# Mutations in an antibody Fv designed against a Tannerella DUF1499 protein

Target, a DUF1499 domain-containing protein from Tannerella (possibly one domain of it): MAFIRNDIATGDMFRHVYGGMTKSELDDRAAQLLSAWGYKSVADKGSGSMIYEKGNRVARLLLGALVKYFKVSVTTSVSPSDEVICEVRTESSGMSGGLIGMNQVKTEMGNLNAAFRDF

Starting Fv: VH: QVQLVQSGAEVKKPGASVKVSCKVSGYTNPPYATHWVRQAPGKGLEWMGGFISGSGLKIYAQKFQGRVTMTEDTSTDTAYMELSSLRSEDTAVYYCATTIVYDYDDEPEMPWGQGTLVTVSS VL: QSVVTQPPSVSAAPGQKVTISCSGSSSNIGYGGVSWYQQLPGTAPKLLIYDNSDRISGIPDRFSGSKSGTSATLGITGLQTGDEADYYCGTVDKSHYDMVFGGGTKLTVL

The predicted pose of the binder on its target:
């Protein structure tokens, strides 16, 4: 009901547009979903952008593809037409896990895209 | 070609410490990770922890937390594992193995050292 | 005792097939990639397979790996006497990011 469209979808990011929902409500739902999936917020980048991390970066560097590691930014804003825009972007390429690690990141982004659609 | 050469066998008394070295050659530049794995006689492999060269970043296996210290000398590409408060149960062959941290290769390599026997006896 | 278990031994005749199981939990085999190592008598271990099923270059395709749920399997077909070794699975347990090995399996080729 709130989801209107997916403007952009790549392996690195997606952008959704929502109506009938405030930016605050969207931020709360995104935080809830990411927490339920094992993400922790690790930085506020400002300008409506929050950084989330799942897994352990040192473990990823040490053990490569044996460990999953994801880092994403969630950026929300309100459009001139009072729609809420949510952009989710990977902040890690997965290159420390080789081709397998990069595919893990792309798969996670696709999964997040699908889940964010249900807000 | 990456080669790992470890220090020689050691005999220690209970309560002592041991420091095993692992000289890494054949990498053109860091970073790589060095893993330490031990094997008691007739037993299986046991991971002790790992250390990322050039960075000081590391993870010690929970079992060895507080007794193990992993360090390096980057000028000689030599990794060190020190295990303190030795007990007879620490008698084992201690291996180093390396992995590449920056992976622009599809396939990992994990060369191993030849092993270092540490005997702890009263 | 290892939190990841393997049968202590398996055997088969030359030319036959064996499988070696590796059983764990959702926090290790169900979470992380599985690797397989061969340790010939008197030598250091050697990586055979990584990320469940991918063979290292130079490893014959008669070695195969798979994972289902919280279990992984190493398969060896066309057994040769030179395959006689100890075999270990390895993975990561996400609780403390420890690398964990299975208890090991001695393969005898009779």
């Amino acid at each position: 009901m709130a989801f209107i469209r997916n403007d952009i979808a790549t392996g690195d990011m997606f952008r959704h547009v929502y109506g009938g929902m405030t930016k605050s409500e969207l931020d709360d739902r995104a935080a809830q979903l990411l927490s339920a999936w094992g993400y922790k917020s690790v930085a506020d980048k400002g300008s409506g952008s929050m950084i989330y991390e799942k897994g352990n970066r040192v473990a990823r560097l040490l053990l490569g593809a044996l460990v999953k590691y994801f880092k994403v930014s969630v950026t929300t804003s309100v459009s001139p037409s009072d729609e809420v825009i949510c952009e989710v972007r990977t902040e890690s390429s997965g290159m420390s896990g080789g081709l397998i690690g990069m595919n893990q990141v792309k798969t996670e982004m696709g999964n997040l895209n699908a889940a964010f659609r249900d807000f | 070609q990456v080669q790992l050469v470890q220090s020689g066998a050691e005999v220690k008394k209970p309560g002592a410490s041991v420091k095993v070295s692992c000289k890494v050659s054949g990498y053109t530049n860091p970073p790589y990770a060095t893993h330490w794995v031990r094997q008691a006689p007739g037993k299986g492999l046991e991971w002790m922890g790992g250390f990322i060269s050039g960075s000081g970043l590391k993870i010690y296996a929970q079992k060895f937390q507080g007794r193990v210290t992993m360090t390096e000398d980057t000028s000689t590409d030599t990794a060190y594992m020190e295990l303190s408060s030795l007990r007879s149960e620490d008698t084992a062959v201690y291996y180093c193995a390396t992995t590449i941290v920056y992976d622009y290769d599809d396939e990992p390599e994990m060369p191993w050292g030849q092993g270092t026997l540490v005997t702890v006896s009263s | 005792q290892s939190v990841v278990t393997q049968p202590p031994s398996v055997s088969a005749a030359p030319g036959q097939k064996v499988t070696i199981s590796c059983s764990g939990s959702s926090s290790n085999i169900g979470y992380g990639g599985v690797s397989w190592y061969q340790q010939l008598p008197g030598t250091a271990p050697k990586l055979l397979i990584y990320d469940n099923s991918d063979r290292i270059s130079g490893i014959p395709d008669r070695f195969s790996g798979s994972k289902s749920g919280t279990s992984a399997t190493l398969g060896i077909t066309g057994l040769q006497t030179g395959d006689e070794a100890d075999y270990y699975c390895g993975t990561v347990d996400k609780s403390h990011y420890d690398m964990v090995f299975g208890g090991g399996t001695k393969l005898t080729v009779l």

The site combined a hydrophobic helix (Val58 to Leu63), its flanking loops, and a second patch around Ile100. The heavy chain surrounded Leu62, while the light chain covered Leu66, Val67 and Ile100. Binder residues carry the prefix H: (heavy) or L: (light), target residues carry none, and numbering is sequential along each chain.

None of these binders was made or assayed, so all structures and outcomes are computed. Each round mutated the template, the best design up to that point, which was initially the starting Fv.

## Round 1: L:Tyr31 to Gly

Replacing L:Tyr31 with Gly was predicted to be deleterious. In CDR-L1, the tyrosine had packed against Val67 and hydrogen-bonded to the Lys68 backbone. The variant could not be docked reliably, probably because glycine has no side chain to do either job.

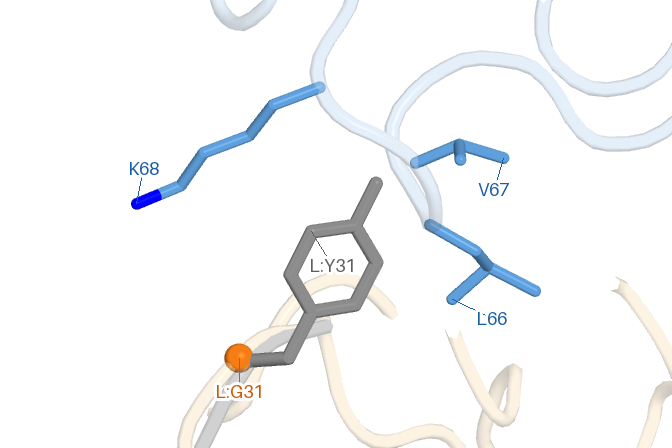
L:Tyr31 to Gly, overlaid on the template's pose near Leu66, Val67 and Lys68, with the old side chain in gray, the new one in orange and target residues in blue. Here and below, any dashes link polar atoms that lie close in one sampled model; only those that persist from model to model count as bonds in the text.

## Round 2: H:Leu57 to Phe and L:Asn52 to Asp

Predicted affinity fell when H:Leu57 became Phe and L:Asn52 became Asp. The CDR-H2 leucine had rested on Val58, whereas the CDR-L2 asparagine had no consistent target contact. The variant's binding mode was uncertain, and either the bulkier ring or the added charge could have been responsible.

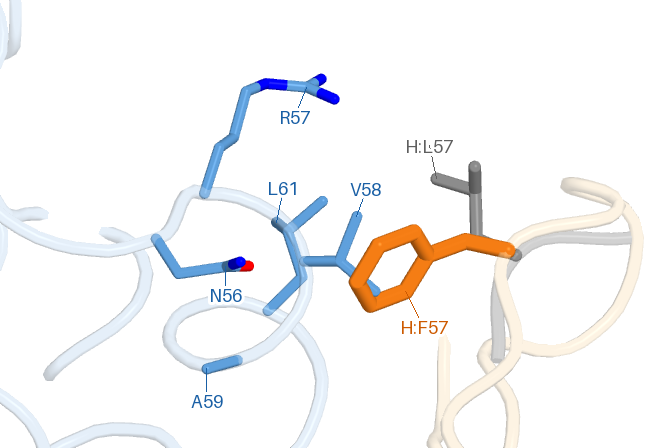
H:Leu57 to Phe, overlaid on the template's pose beside Val58 and its neighbors.

## Round 3: H:Ile59 to Thr and H:Asp103 to Phe

The pair H:Ile59 to Thr and H:Asp103 to Phe was inferior by the score. The CDR-H2 isoleucine had covered Val58, Ala59 and Leu62, while the CDR-H3 aspartate made no lasting contact. No dependable complex emerged. Threonine is smaller and more polar, and may have suited this nonpolar face poorly, although its effect was not isolated.

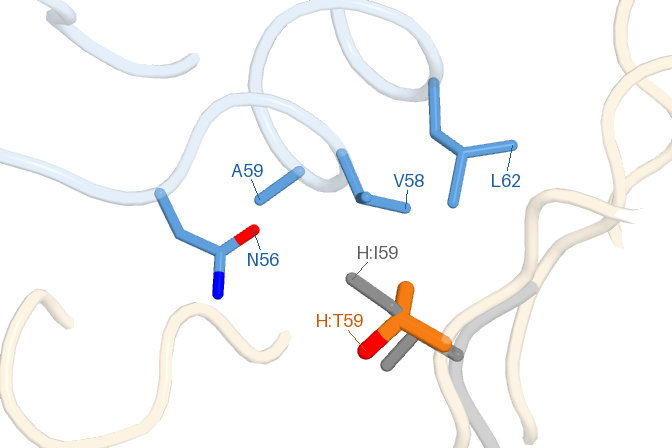
H:Ile59 to Thr near Asn56, Val58, Ala59 and Leu62.

## Round 4: L:Tyr97 to Ser

Mutating L:Tyr97 to Ser lowered predicted affinity. This CDR-L3 ring had spanned Gly55, Asn56, Ala59 and Val67, bridging the start of the helix and the loop after it. Serine retained a hydroxyl but presumably offered too little surface, and the variant's placement was unresolved.

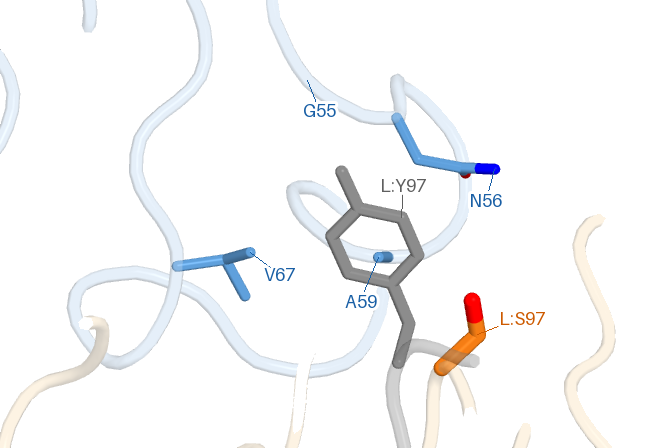
L:Tyr97 to Ser, overlaid on the template's pose near Gly55, Asn56, Ala59 and Val67.

## Round 5: H:Ile52 to Leu and L:Tyr97 to Val

Combining H:Ile52 to Leu with L:Tyr97 to Val was predicted to be deleterious. The CDR-H2 isoleucine had lain against Leu61 and Leu62, and the new contacts could not be established. Leucine moved the branch point at one position, while valine shortened the reach toward Gly55 and Asn56 at the other. Either could have loosened the fit.

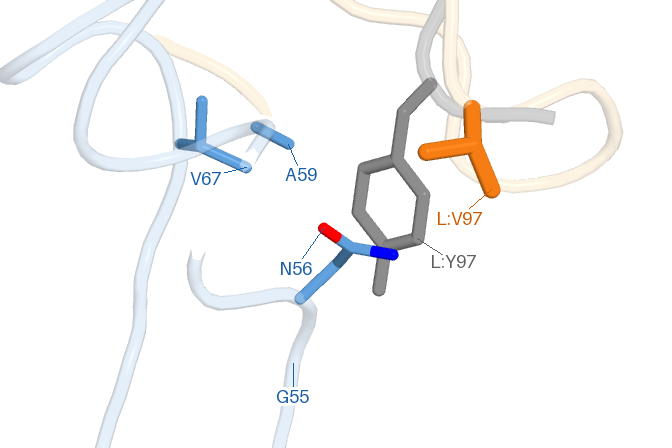
L:Tyr97 to Val, overlaid on the template's pose near Gly55, Asn56, Ala59 and Val67.

## Round 6: H:Ile52 to Val and L:Tyr31 to His

With H:Ile52 changed to Val and L:Tyr31 to His, the design was inferior by the score. Valine offered Leu61 and Leu62 one carbon fewer, and the shorter histidine may have failed to bridge Val67 and the Lys68 backbone. The model gave no trustworthy pose from which to apportion the loss.

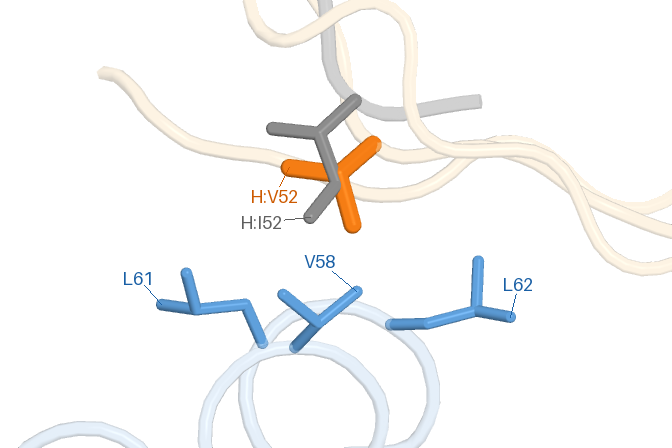
H:Ile52 to Val near Val58, Leu61 and Leu62.

## Round 7: L:Tyr97 to Met

Predicted affinity dropped on changing L:Tyr97 to Met, and the docking was again uncertain. Methionine is long and hydrophobic but flexible, which suggested that the surface from Gly55 to Val67 needed the broad, rigid face of a ring.

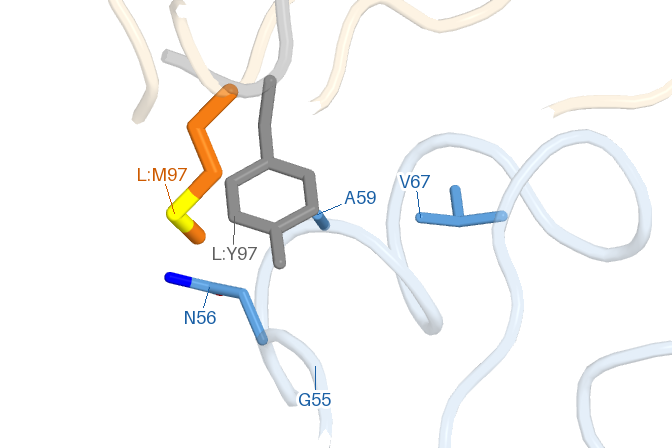
L:Tyr97 to Met, overlaid on the template's pose near Gly55, Asn56, Ala59 and Val67.

## Round 8: H:Ile59 to Trp and L:Val92 to Glu

H:Ile59 to Trp together with L:Val92 to Glu was predicted to be deleterious. The CDR-L3 valine had sat among Leu63, Leu66 and Val67, where burying a carboxylate would probably be costly. Tryptophan may also have crowded Val58 and Leu62. Neither explanation could be checked, since the variant lacked a well-defined binding mode.

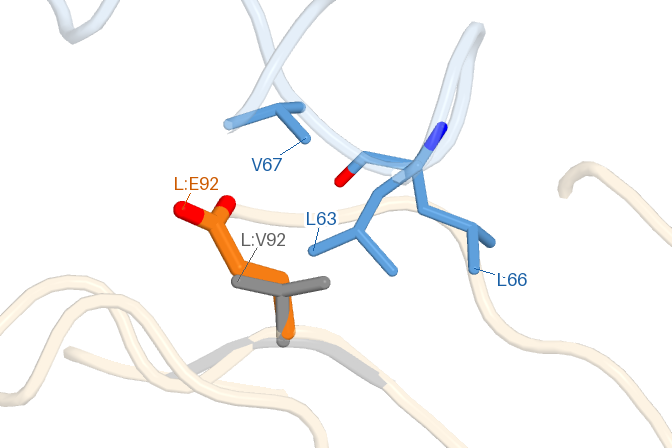
L:Val92 to Glu, overlaid on the template's pose among Leu63, Leu66 and Val67.

## Round 9: H:Asp106 to Ser and L:Tyr97 to Arg

The variant carrying H:Asp106 to Ser and L:Tyr97 to Arg was inferior by the score. The CDR-H3 aspartate had not engaged the target consistently, so suspicion fell on the arginine, which put a flexible, charged chain where a ring had covered Ala59 and Val67. The complex was too uncertain to confirm this.

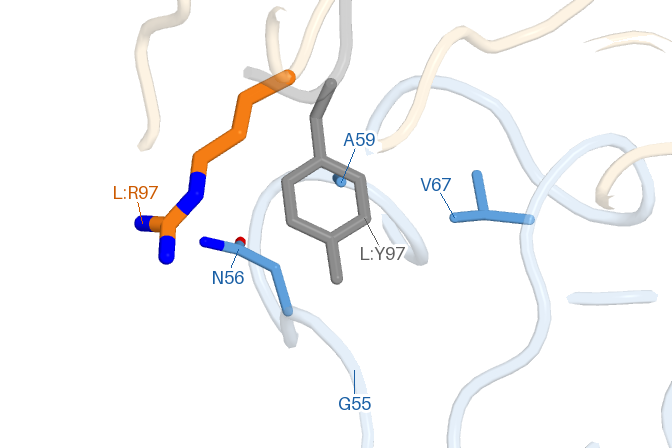
L:Tyr97 to Arg, overlaid on the template's pose near Gly55, Asn56, Ala59 and Val67.

## Round 10: H:Lys58 to Arg and L:Val92 to His

Mutating H:Lys58 to Arg and L:Val92 to His reduced predicted affinity. The CDR-H2 lysine had only grazed the target's Val58, and arginine preserved its charge. Histidine seemed the likelier cause, being larger and more polar than the valine beside Leu63, Leu66 and Val67, but no reliable pose was obtained.

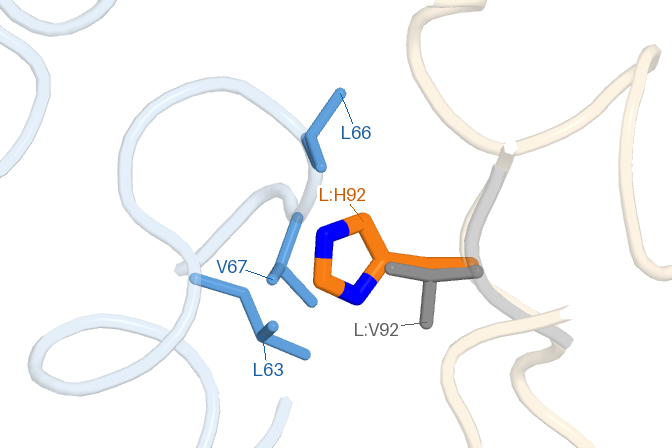
L:Val92 to His, overlaid on the template's pose among Leu63, Leu66 and Val67.

## Round 11: H:Ala33 to Arg and L:Gly33 to Asp

H:Ala33 to Arg with L:Gly33 to Asp was predicted to be deleterious. In CDR-H1 the alanine had touched Leu62, and in CDR-L1 the glycine had formed a main-chain hydrogen bond with the Leu66 backbone. Both close approaches probably left little room for a charged side chain, and the variant found no settled position.

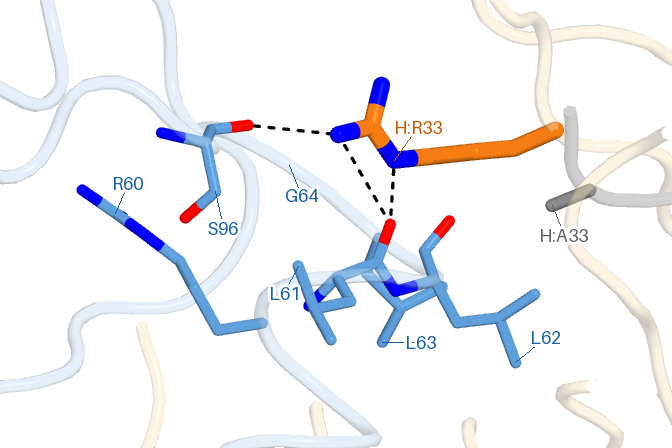
H:Ala33 to Arg near Leu61, Leu62, Leu63 and Ser96.

## Round 12: H:Ile59 to Val

Shortening H:Ile59 to Val lowered predicted affinity and left the pose in doubt. A single carbon had been removed from the side chain covering Val58, Ala59 and Leu62, which suggested a closely matched fit. The starting Fv remained the template.

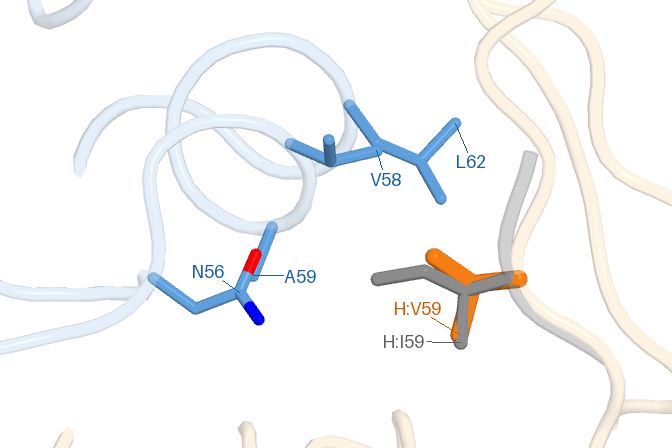
H:Ile59 to Val, overlaid on the template's pose near Asn56, Val58, Ala59 and Leu62.

## Round 13: H:Asp105 to Ser and L:Asp51 to Tyr

Predicted affinity rose sharply with H:Asp105 to Ser and L:Asp51 to Tyr. In CDR-L2, the aspartate had touched only Ile100, whereas the tyrosine packed against both Ile100 and Ala65. The adjacent framework residue L:Tyr50 also gained packing against Ala65 and a hydrogen bond to its backbone.

Neither residue at H:105, in CDR-H3, contacted the target consistently. Exchanging a charge for a ring beside nonpolar residues was thus the more plausible source of the gain, although the mutations were not separated. Both entered the template.

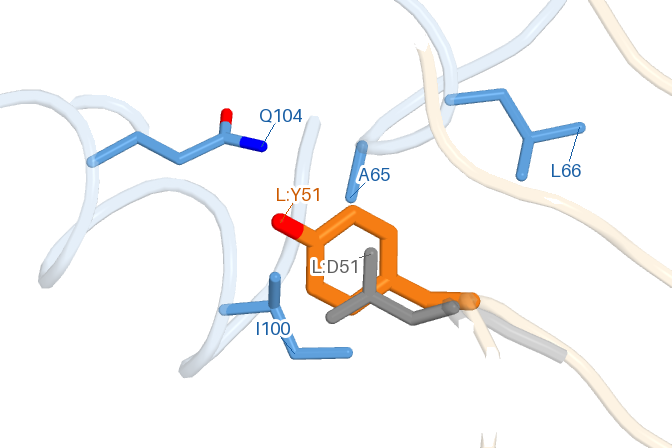
L:Asp51 to Tyr near Ala65, Leu66, Ile100 and Gln104.

## Round 14: H:Val101 to Tyr

H:Val101 to Tyr was predicted to be beneficial. The CDR-H3 valine had packed against Leu61. Tyrosine instead lay against Leu63, Gly64 and Ser96 and hydrogen-bonded to the backbones of Leu62 and Gly64, probably using main-chain groups that valine could not satisfy. H:Asp106 gained contact with Ile100, while L:Val92 lost Leu66. This variant became the template.

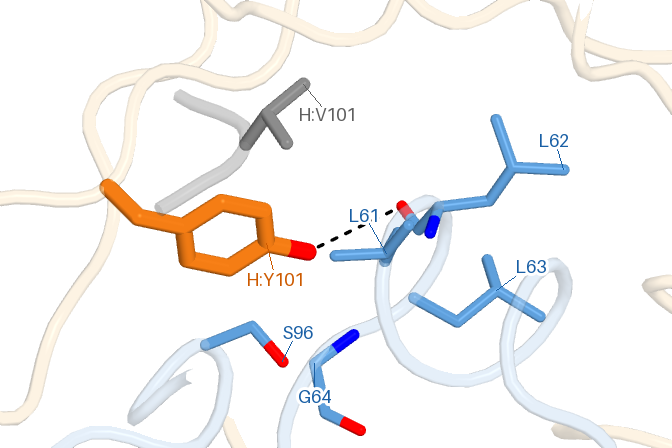
H:Val101 to Tyr near Leu61 to Gly64 and Ser96, with the previous binder overlaid on the new pose.

## Round 15: H:His35 to Val and H:Gly50 to Ala

Changing H:His35 to Val and H:Gly50 to Ala gave a design far inferior by the score. The CDR-H1 histidine had packed against Leu62 and hydrogen-bonded to its backbone, a bond that a valine side chain cannot form. The CDR-H2 glycine had just brushed Leu62, so an added methyl may have crowded it. The variant could not be placed with confidence, and the template was retained.

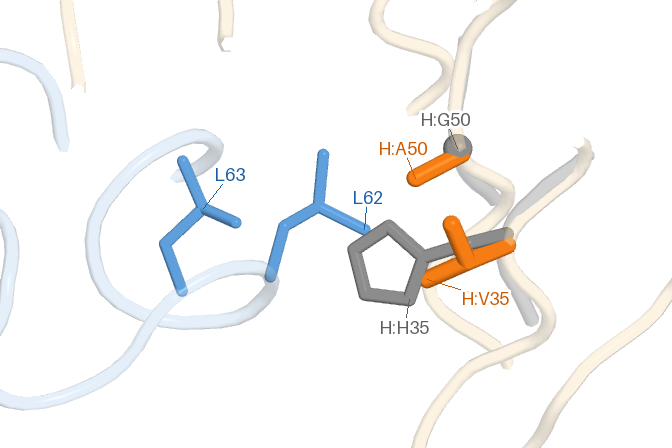
H:His35 to Val and H:Gly50 to Ala, overlaid on the template's pose near Leu62 and Leu63.

## Round 16: H:Tyr101 to Val and L:Tyr97 to Trp

Reverting H:Tyr101 to Val while changing L:Tyr97 to Trp was superior by the score. Tryptophan covered Gly55, Asn56, Ala59 and Val67, as tyrosine had. Valine returned to Leu61, giving up the backbone hydrogen bonds. Elsewhere in CDR-H3, H:Tyr102 gained Leu61 and Ser96, H:Tyr104 gained Met95, and H:Asp106 left Ile100. L:Tyr50 lost its bond to Ala65 and its packing against Leu66.

This variant differed from the round 13 template only by the tryptophan, yet surpassed the design that had displaced that template. The gain over round 13 therefore pointed to the indole, perhaps through broader coverage of the same surface. Both changes were kept.

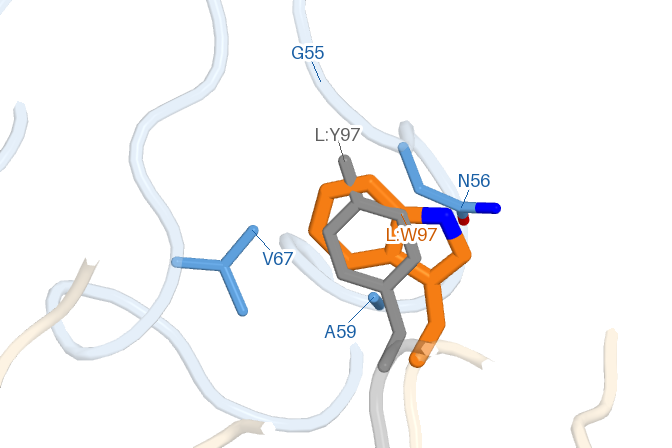
L:Tyr97 to Trp near Gly55, Asn56, Ala59 and Val67.

## The resulting design

The round 16 variant was the best overall, with a confidently modelled interface and a predicted affinity far above that of the starting Fv. Its net mutations were H:Asp105 to Ser, L:Asp51 to Tyr and L:Tyr97 to Trp. In this model, L:Tyr51 also hydrogen-bonded to Gln104.

Final Fv: VH: QVQLVQSGAEVKKPGASVKVSCKVSGYTNPPYATHWVRQAPGKGLEWMGGFISGSGLKIYAQKFQGRVTMTEDTSTDTAYMELSSLRSEDTAVYYCATTIVYDYSDEPEMPWGQGTLVTVSS VL: QSVVTQPPSVSAAPGQKVTISCSGSSSNIGYGGVSWYQQLPGTAPKLLIYYNSDRISGIPDRFSGSKSGTSATLGITGLQTGDEADYYCGTVDKSHWDMVFGGGTKLTVL

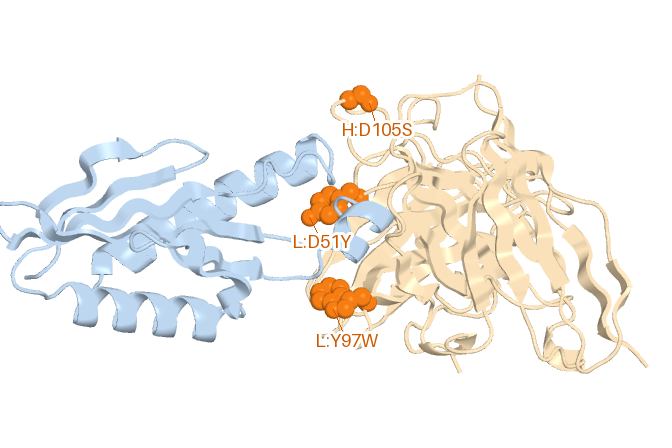
The whole final complex, with the target in pale blue, the binder in pale orange and side chains differing from the start as orange spheres.

## What the target wants from a binder

The predictions favored closely fitted aliphatic residues along the Val58 to Leu63 helix: isoleucine at H:52 and H:59, leucine at H:57 and valine at L:92. They also favored small residues at H:33 and L:33, and polar groups directed at the target backbone, from H:His35 to Leu62, L:Gly33 to Leu66 and L:Tyr31 to Lys68. Much of this evidence came from paired mutations.

Around that core, the models preferred large aromatics: tryptophan at L:97 over Gly55, Asn56, Ala59 and Val67, and probably tyrosine at L:51 against Ala65 and Ile100. At H:101, tyrosine was superior to valine alongside L:Tyr97, but it was never combined with L:Trp97.

The predictions argued against removing the rings at L:31 and L:97, trimming H:Ile59, disturbing the residues around Leu62, or placing charged side chains against the target's leucines and valines.